# Tuning an antibody Fv against integration host factor

The target is integration host factor from Gammaproteobacteria, a protein that binds and sharply bends DNA. The site lies near the N-terminus of this sequence and takes in two helical stretches and the loop between them.

Target sequence: MRKPELAGAISKSLDMNLGDGQEILSIILEEITLAISRKEEVTLPGFGTFVPRFRKERQGKNPRDGSVITIAAHHAVIFRPHKKLKEIF

Starting Fv: VH: EVQLQESGPSLVKPSQTLSLTCSVTGDSVTSDHWSWIRKFPGNKLEYMGYITRRGKTEYHPSLKSRISITRDTSKNQYYLQLNSVTTEDTATYYCARVDGDYWGQGTSVTVSS VL: DIVLTQSPATLSVTPGDSVSLSCRASQSVHEFLHWYQQKSHESPRLLIKYASTLESGIPSRFSGSGSGTDFTLSINSVETEDFGMYFCQQLLKFPYTFGGGTKLEIK

Modelled complex:
């Protein structure tokens, strides 16, 4: 399932046109992105948590020749599913 | 399998109302959004409007004063009415699911005196 | 209304050729663009949904690419049954307008 298909499902559930469903989905994703950019977690009970993480500088290996390289400090994002989502199987 | 079939007159006089029926099988008219689309001579396609799962409609602005899309959920059909037709309304009319995956065979309508 | 401009208007090819058809939108439609084939006396047939997703039952020689305003339908090794009209349609903003079409014909 890709983003347009999910937007389509939203539009049909809410009795609106396809473009409106896309706008709703885009607003949700944008707000999540903005919160993460402020280093805030986004917690969706029963679904999961988006967690911003800081990774400090470290040494790594160049996969091409095995030489030591410096991996710069950077920010990353992880998703932690909640129990309800894990148990849908 | 979902199937759509248009029915209605092939000839309509100017100033009259064009009325078409789309019969839907294999899906409920209340389970999706359903559209009317027409193709003019010269291969130009126009999206006329659609009716939603709950019966809400949206119409092309140029047609809004004279178009009506309705449905009968007990017959699993939806309808096009186009008032005050002119020769410029001569086209092949299609019913289709909004996603574009299922179309009727099309019905040719000529507006002529 | 969002205007879709298809080019070329006519494309003459020999079976076995690979071709690309263009669709340009007057403003961004993101990925909300479908491609259809229509042969004489038939209804339109959905080929590609949402710019790049191949519809079930459509041969893999068809593919779609692009996003925003510029979209391409590609046919790898055209077969004789592929000749006909091709239309793009945007589904982002109502009315869900169609392009003017490209006629694919035998050289």
């Amino acid at each position: 399932m890709r983003k347009p298909e999910l937007a389509g499902a939203i539009s049909k559930s809410l009795d609106m046109n396809l473009g409106d469903g896309q706008e709703i989905l885009s607003i949700i994703l944008e707000e999540i992105t903005l919160a993460i950019s402020r280093k805030e977690e986004v917690t969706l009970p029963g679904f999961g948590t988006f967690v911003p993480r800081f990774r400090k500088e470290r040494q790594g290996k160049n996969p091409r020749d095995g030489s030591v390289i410096t991996i710069a400090a950077h920010h990353a994002v992880i998703f932690r599913p909640h129990k309800k989502l894990k148990e849908i199987f | 399998e979902v199937q759509l079939q248009e029915s209605g007159p092939s000839l309509v006089k100017p100033s009259q109302t064009l009325s078409l029926t789309c019969s839907v099988t294999g899906d409920s008219v209340t389970s999706d959004h359903w559209s009317w689309i027409r193709k003019f001579p010269g291969n130009k396609l126009e999206y006329m409007g659609y009716i939603t799962r709950r019966g809400k409609t949206e119409y092309h602005p140029s047609l809004k004063s004279r178009i009506s899309i309705t449905r009968d959920t007990s017959k699993n059909q939806y309808y096009l009415q186009l008032n005050s037709v002119t020769t410029e309304d001569t086209a092949t009319y299609y019913c289709a699911r909004v996603d574009g995956d299922y179309w009727g065979q099309g019905t040719s309508v000529t507006v002529s005196s | 209304d969002i205007v879709l401009t298809q080019s070329p208007a006519t494309l003459s090819v020999t079976p076995g050729d690979s071709v690309s058809l263009s669709c340009r939108a007057s403003q961004s439609v993101h990925e909300f663009l479908h491609w259809y084939q229509q042969k004489s006396h038939e209804s339109p047939r959905l080929l590609i949904k949402y710019a790049s997703t191949l519809e079930s039952g459509i041969p893999s020689r068809f593919s779609g690419s692009g996003s925003g305003t510029d979209f391409t339908l590609s046919i790898n090794s055209v077969e004789t049954e592929d000749f006909g009209m091709y239309f793009c349609q945007q589904l982002l903003k109502f009315p869900y307008t169609f392009g003017g079409g490209t006629k694919l014909e035998i050289k």

Nothing here is measured: the structures are computed, and each substitution's effect is inferred from how a model rates the interface. Binder residues are marked HC (heavy chain) or LC (light chain) and numbered sequentially along each chain. Residues without a chain label are the target's.

The starting Fv is the first running best. Its HC covers Lys12, Asp15 and Asn17, while its LC covers Arg2, Pro4, Glu5, Leu18, Gly19 and Gln22.

## HC histidine 33 to glutamate, tyrosine 50 to valine and aspartate 99 to lysine

Compared with the running best, this triple mutant shows a large predicted loss of affinity. Originally, HC His33 rests against Lys12, HC Tyr50 against Asn17, and HC Asp99 in CDR-H3 forms a salt bridge with Lys12. The mutant cannot be placed reliably. Putting lysine opposite Lys12 plausibly turns attraction into repulsion, but any of the three substitutions could contribute.

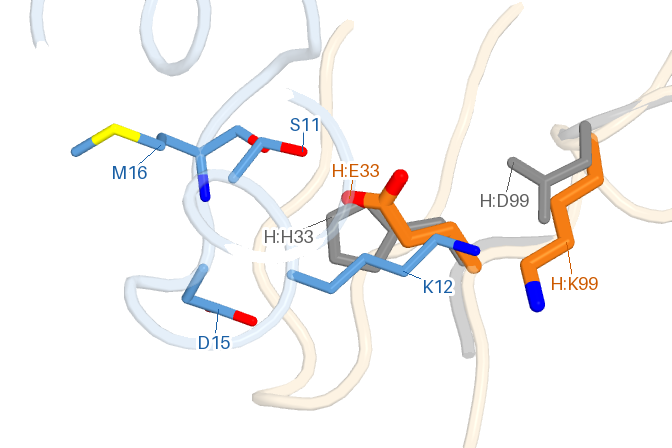
HC Glu33 and Lys99 laid onto the earlier pose near Lys12 and Asp15, with old side chains gray, new ones orange and target residues blue. Dashes in these pictures mark polar contacts in a single prediction; some don't hold up in repeat predictions, and the text doesn't count them.

## HC aspartate 32 to tyrosine

With HC Tyr32, the binder is predicted to grip the target worse. The aspartate in CDR-H1 lies against Lys12 and pairs with its charge. The mutant's pose is uncertain, but a bulky, neutral ring cannot replace that salt bridge, which probably explains the loss.

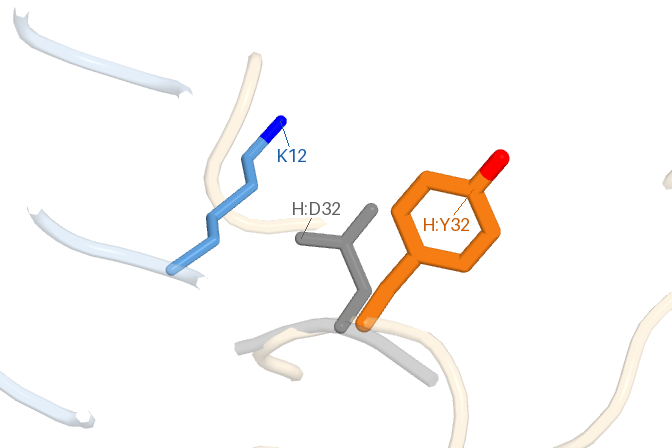
HC aspartate 32 to tyrosine, beside Lys12.

## LC serine 52 to asparagine

Once LC Asn52 is in CDR-L2, affinity is expected to be about unchanged. Both small polar side chains hydrogen bond to Arg2, so they seem interchangeable here. The serine stays for now.

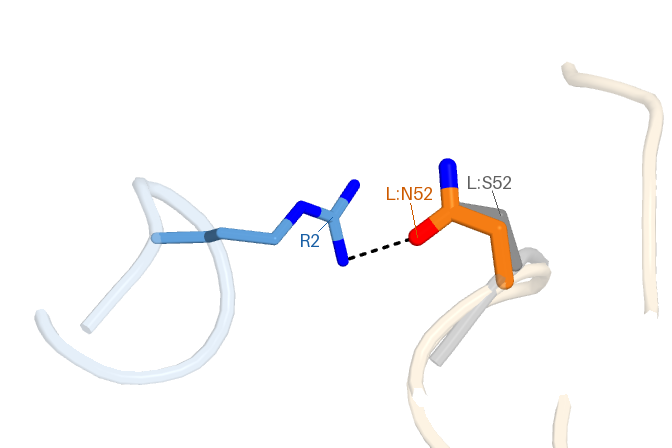
LC serine 52 to asparagine, beside Arg2.

## HC aspartate 32 to glutamate

Per the model, HC Glu32 probably leaves recognition intact. It keeps the Lys12 salt bridge, although the packing there goes, as does the hydrogen bond from HC Arg53 to the Lys12 backbone. Together with the tyrosine result, this suggests that charge matters more than exact length. The aspartate is retained.

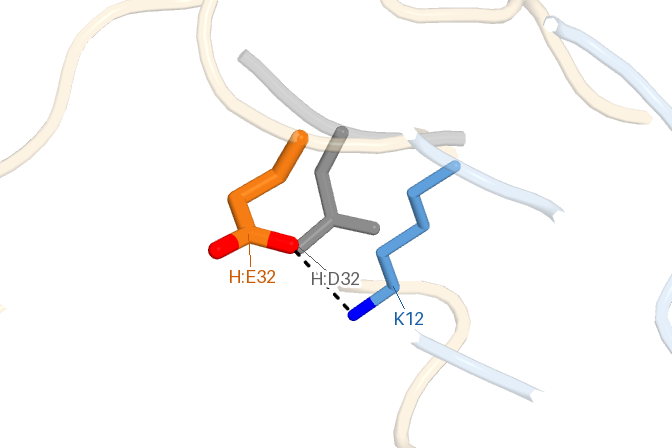
HC aspartate 32 to glutamate, beside Lys12.

## HC aspartate 99 to tryptophan, LC glutamate 31 to aspartate and tyrosine 50 to histidine

For this combination, predicted binding is much lower. In the running best, HC Asp99 pairs with Lys12 and LC Glu31 with Arg2. LC Tyr50 lies over Pro4 and Glu5 and makes a backbone hydrogen bond to Arg2. No dependable pose emerges for the mutant. Losing an acid at Lys12 and shrinking the ring over Pro4 are both plausible causes.

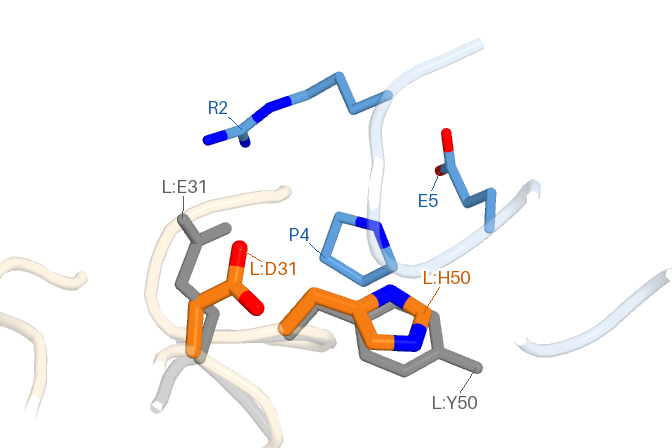
LC His50 and Asp31, with Arg2, Pro4 and Glu5.

## HC lysine 56 to arginine, LC tyrosine 50 to serine and leucine 92 to phenylalanine

The complex with these three substitutions is likely looser than with the running best. Beforehand, HC Lys56 only grazes Asp15, while LC Leu92 touches Gln22 and shares a main-chain hydrogen bond with Gly19. The new arrangement is unresolved. Serine is too small to cover Pro4 and Glu5 as LC Tyr50 does, making it a suspect, but its effect is not isolated.

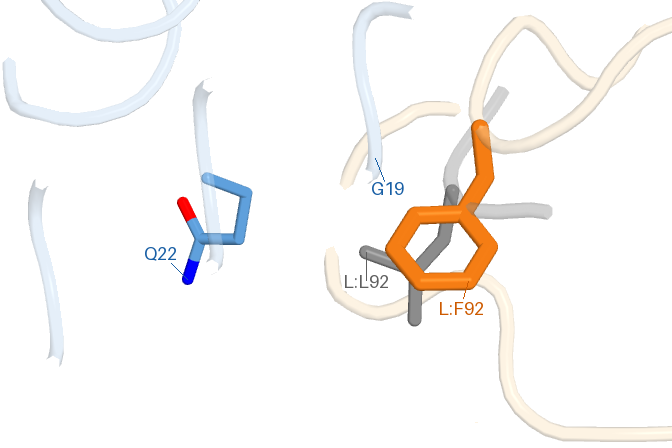
LC leucine 92 to phenylalanine, with Gly19 and Gln22.

## LC glutamate 31 to aspartate

Against the running best, the binder carrying LC Asp31 shows no real change in predicted affinity. The shorter acid in CDR-L1 still pairs with Arg2 and contacts Pro4, so it probably did not drive the earlier triple mutant's loss. It is not carried forward.

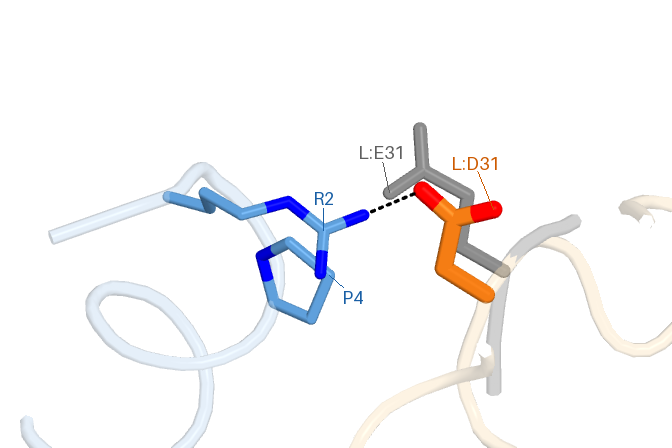
LC glutamate 31 to aspartate, with Arg2 and Pro4.

## LC histidine 30 to aspartate

With LC Asp30, the binder is predicted to grip the target better, and it becomes the running best. Both old and new side chains merely brush Gln22, and HC Arg53 loses its hydrogen bond to the Lys12 backbone. The contacts do not explain this gain.

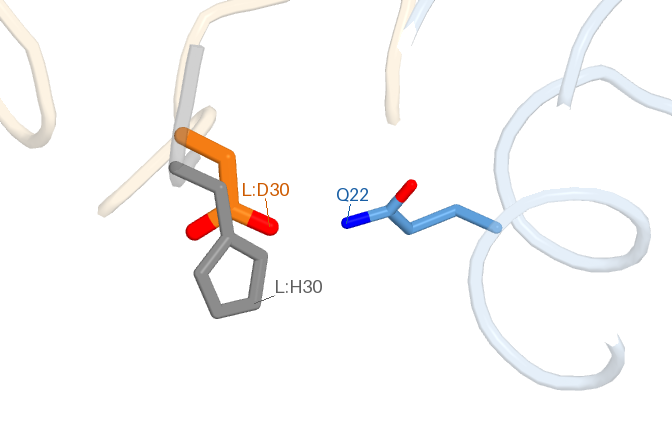
LC histidine 30 to aspartate, near Gln22.

## HC histidine 33 to asparagine, LC lysine 49 to glycine and serine 52 to glycine

Once these three are in the sequence, affinity is expected to be far lower. They replace the HC ring against Lys12, an LC framework lysine skimming Arg2 and Glu5, and the LC serine bonded to Arg2. The model cannot settle on a pose. Two glycines might loosen CDR-L2, and asparagine offers less packing surface, but these effects cannot be separated.

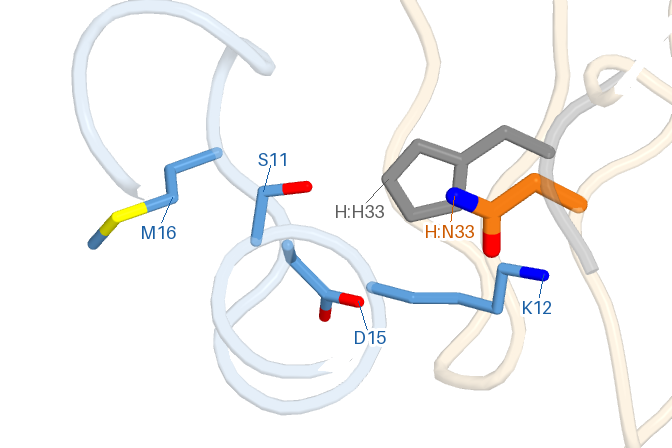
HC histidine 33 to asparagine, with Ser11, Lys12, Asp15 and Met16.

## HC histidine 33 to glutamate

Per the model, HC Glu33 alone probably impairs recognition. An acid near Lys12 looks attractive, but it removes the ring lying against that lysine and brings negative charge near Asp15. With no trustworthy pose, either explanation is tentative.

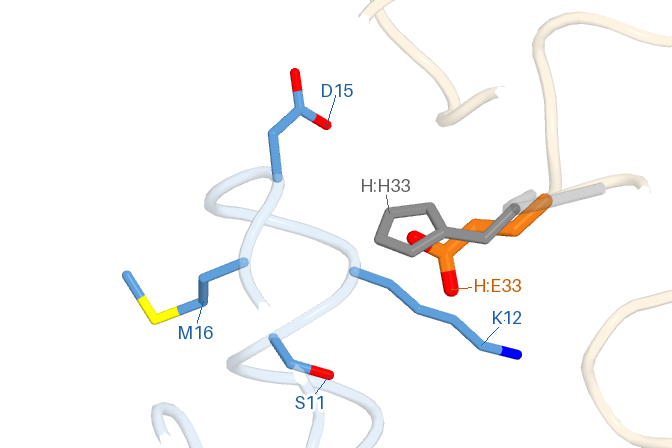
HC histidine 33 to glutamate, with Ser11, Lys12, Asp15 and Met16.

## LC tyrosine 50 to arginine

For LC Arg50, predicted binding is much lower, and the mutant has no clear placement. Tyrosine presents a flat face to Pro4 and Glu5. Arginine could in principle pair with Glu5, but it gives up that ring and puts positive charge near Arg2, apparently a poor trade.

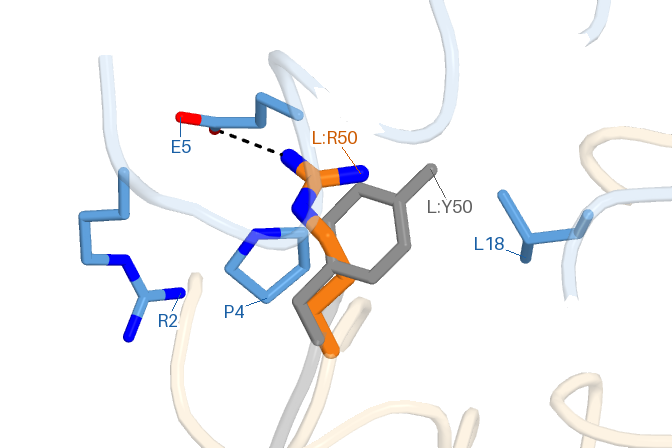
LC tyrosine 50 to arginine, with Arg2, Pro4, Glu5 and Leu18.

## LC phenylalanine 32 to threonine, tyrosine 50 to methionine and serine 52 to tyrosine

This mutant's complex is likely looser than the running best's. LC Phe32 spans Pro4, Leu18 and Gln22, whereas threonine reaches only Gln22. LC Met50 keeps Pro4 and the backbone bond to Arg2 but loses Glu5. LC Tyr52 bonds to Arg2 and adds packing there, and HC Arg53 gains backbone hydrogen bonds with Lys12 and Asp15. Thinner coverage around Pro4 seems to outweigh those additions.

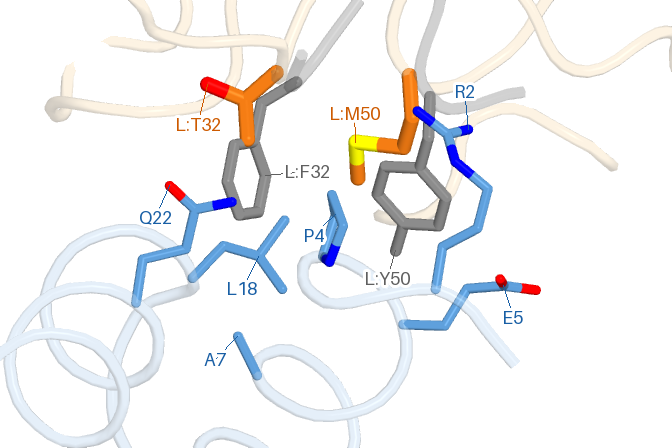
LC Met50 and Thr32, with Arg2, Pro4, Glu5, Leu18 and Gln22.

## HC histidine 33 to tyrosine

Compared with the running best, the binder carrying HC Tyr33 shows a predicted gain in affinity and takes its place. Histidine contacts only Lys12. Tyrosine also reaches Asp15, Met16 and Leu18, and hydrogen bonds to the backbones of Ser11 and Met16. A longer ring with a polar tip seems to suit this helix-to-loop turn, which also fits glutamate's poor showing.

Nearby, HC Val98 picks up Leu18 and LC Phe32 picks up Gly19, while LC Leu92 loses its hold on Gly19 and Gln22.

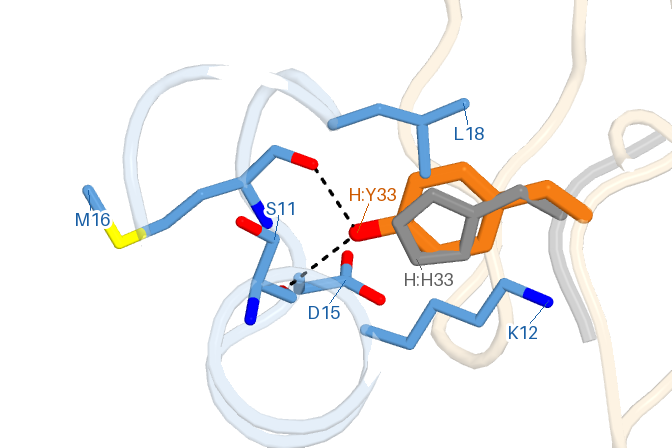
HC histidine 33 to tyrosine, with Ser11, Lys12, Asp15, Met16 and Leu18.

## HC lysine 56 to arginine, LC phenylalanine 32 to tryptophan and serine 52 to asparagine

With these three substitutions, the binder is predicted to grip better, and all pass into the new running best. Where lysine hardly reached Asp15, HC Arg56 forms a salt bridge with it and hydrogen bonds to its backbone and to Asn17. LC Trp32 keeps Pro4, Gly19 and Gln22, adds Ala7 and Leu18, and hydrogen bonds to Gln22. LC Asn52 preserves the bond to Arg2.

HC Tyr50 also engages Asn17, while LC Glu31 loses its Arg2 salt bridge. The asparagine was neutral alone, so the arginine and tryptophan are the likelier contributors, though neither is isolated.

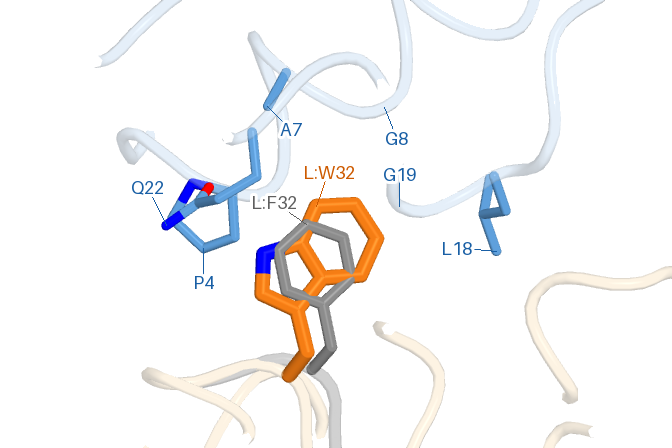
LC phenylalanine 32 to tryptophan, with Pro4, Ala7, Leu18, Gly19 and Gln22.

## HC tyrosine 33 to histidine and threonine 52 to serine, LC tryptophan 32 to phenylalanine

Once these three are in place, affinity is expected to be lower. HC His33 keeps Lys12 and the Met16 backbone bond but loses the Ser11 bond and the wider packing. HC Ser52 still bonds to Asp15 without nestling against it. LC Phe32 gives up Ala7, Leu18 and the Gln22 hydrogen bond. Each side chain shrinks, and the returning salt bridge between LC Glu31 and Arg2 apparently cannot compensate. The running best stands.

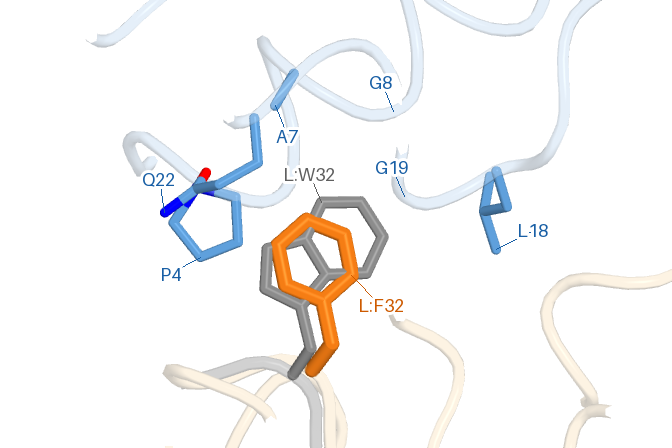
LC tryptophan 32 to phenylalanine, with Pro4, Ala7, Leu18, Gly19 and Gln22.

## The resulting design

The overall best carries HC Tyr33 and Arg56 with LC Asp30, Trp32 and Asn52. Its predicted binding is far better than the starting Fv's, with moderate confidence in the interface. In this model, LC Asp30 does hydrogen bond to Gln22.

Final sequence: VH: EVQLQESGPSLVKPSQTLSLTCSVTGDSVTSDYWSWIRKFPGNKLEYMGYITRRGRTEYHPSLKSRISITRDTSKNQYYLQLNSVTTEDTATYYCARVDGDYWGQGTSVTVSS VL: DIVLTQSPATLSVTPGDSVSLSCRASQSVDEWLHWYQQKSHESPRLLIKYANTLESGIPSRFSGSGSGTDFTLSINSVETEDFGMYFCQQLLKFPYTFGGGTKLEIK

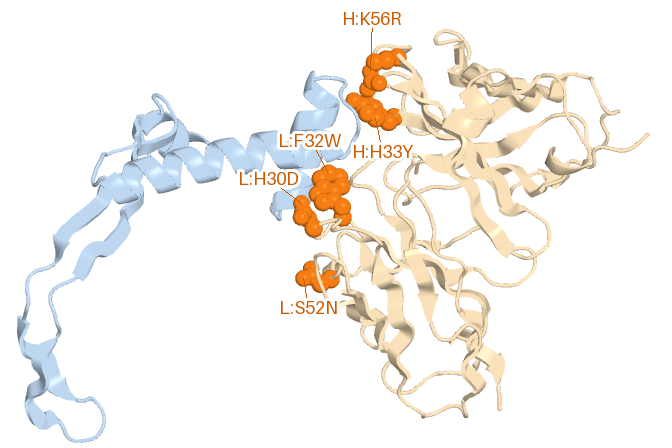
The whole final complex, with the target pale blue, the binder pale orange and side chains that differ from the start as orange spheres.

## What this target wants

Around Lys12, the predictions favor an acid of either length at HC 32 and tyrosine at HC 33, where it can both pack and bond to the target backbone. They also support keeping HC Asp99, although it was only replaced in combinations. Asp15 and Asn17 appear to suit hydrogen-bonding side chains in CDR-H2, including HC Tyr50, Thr52 and Arg56.

Over Pro4 and its neighbors, the predictions favor broad aromatics: tyrosine at LC 50 and probably tryptophan at LC 32. Aspartate is preferred to histidine at LC 30. The contacts with Arg2 look more forgiving, accepting either acid at LC 31 and serine or asparagine at LC 52.

On this computed evidence, avoid removing the acids that face Lys12, putting glutamate at HC 33 or arginine at LC 50, and shrinking the rings that cover the site.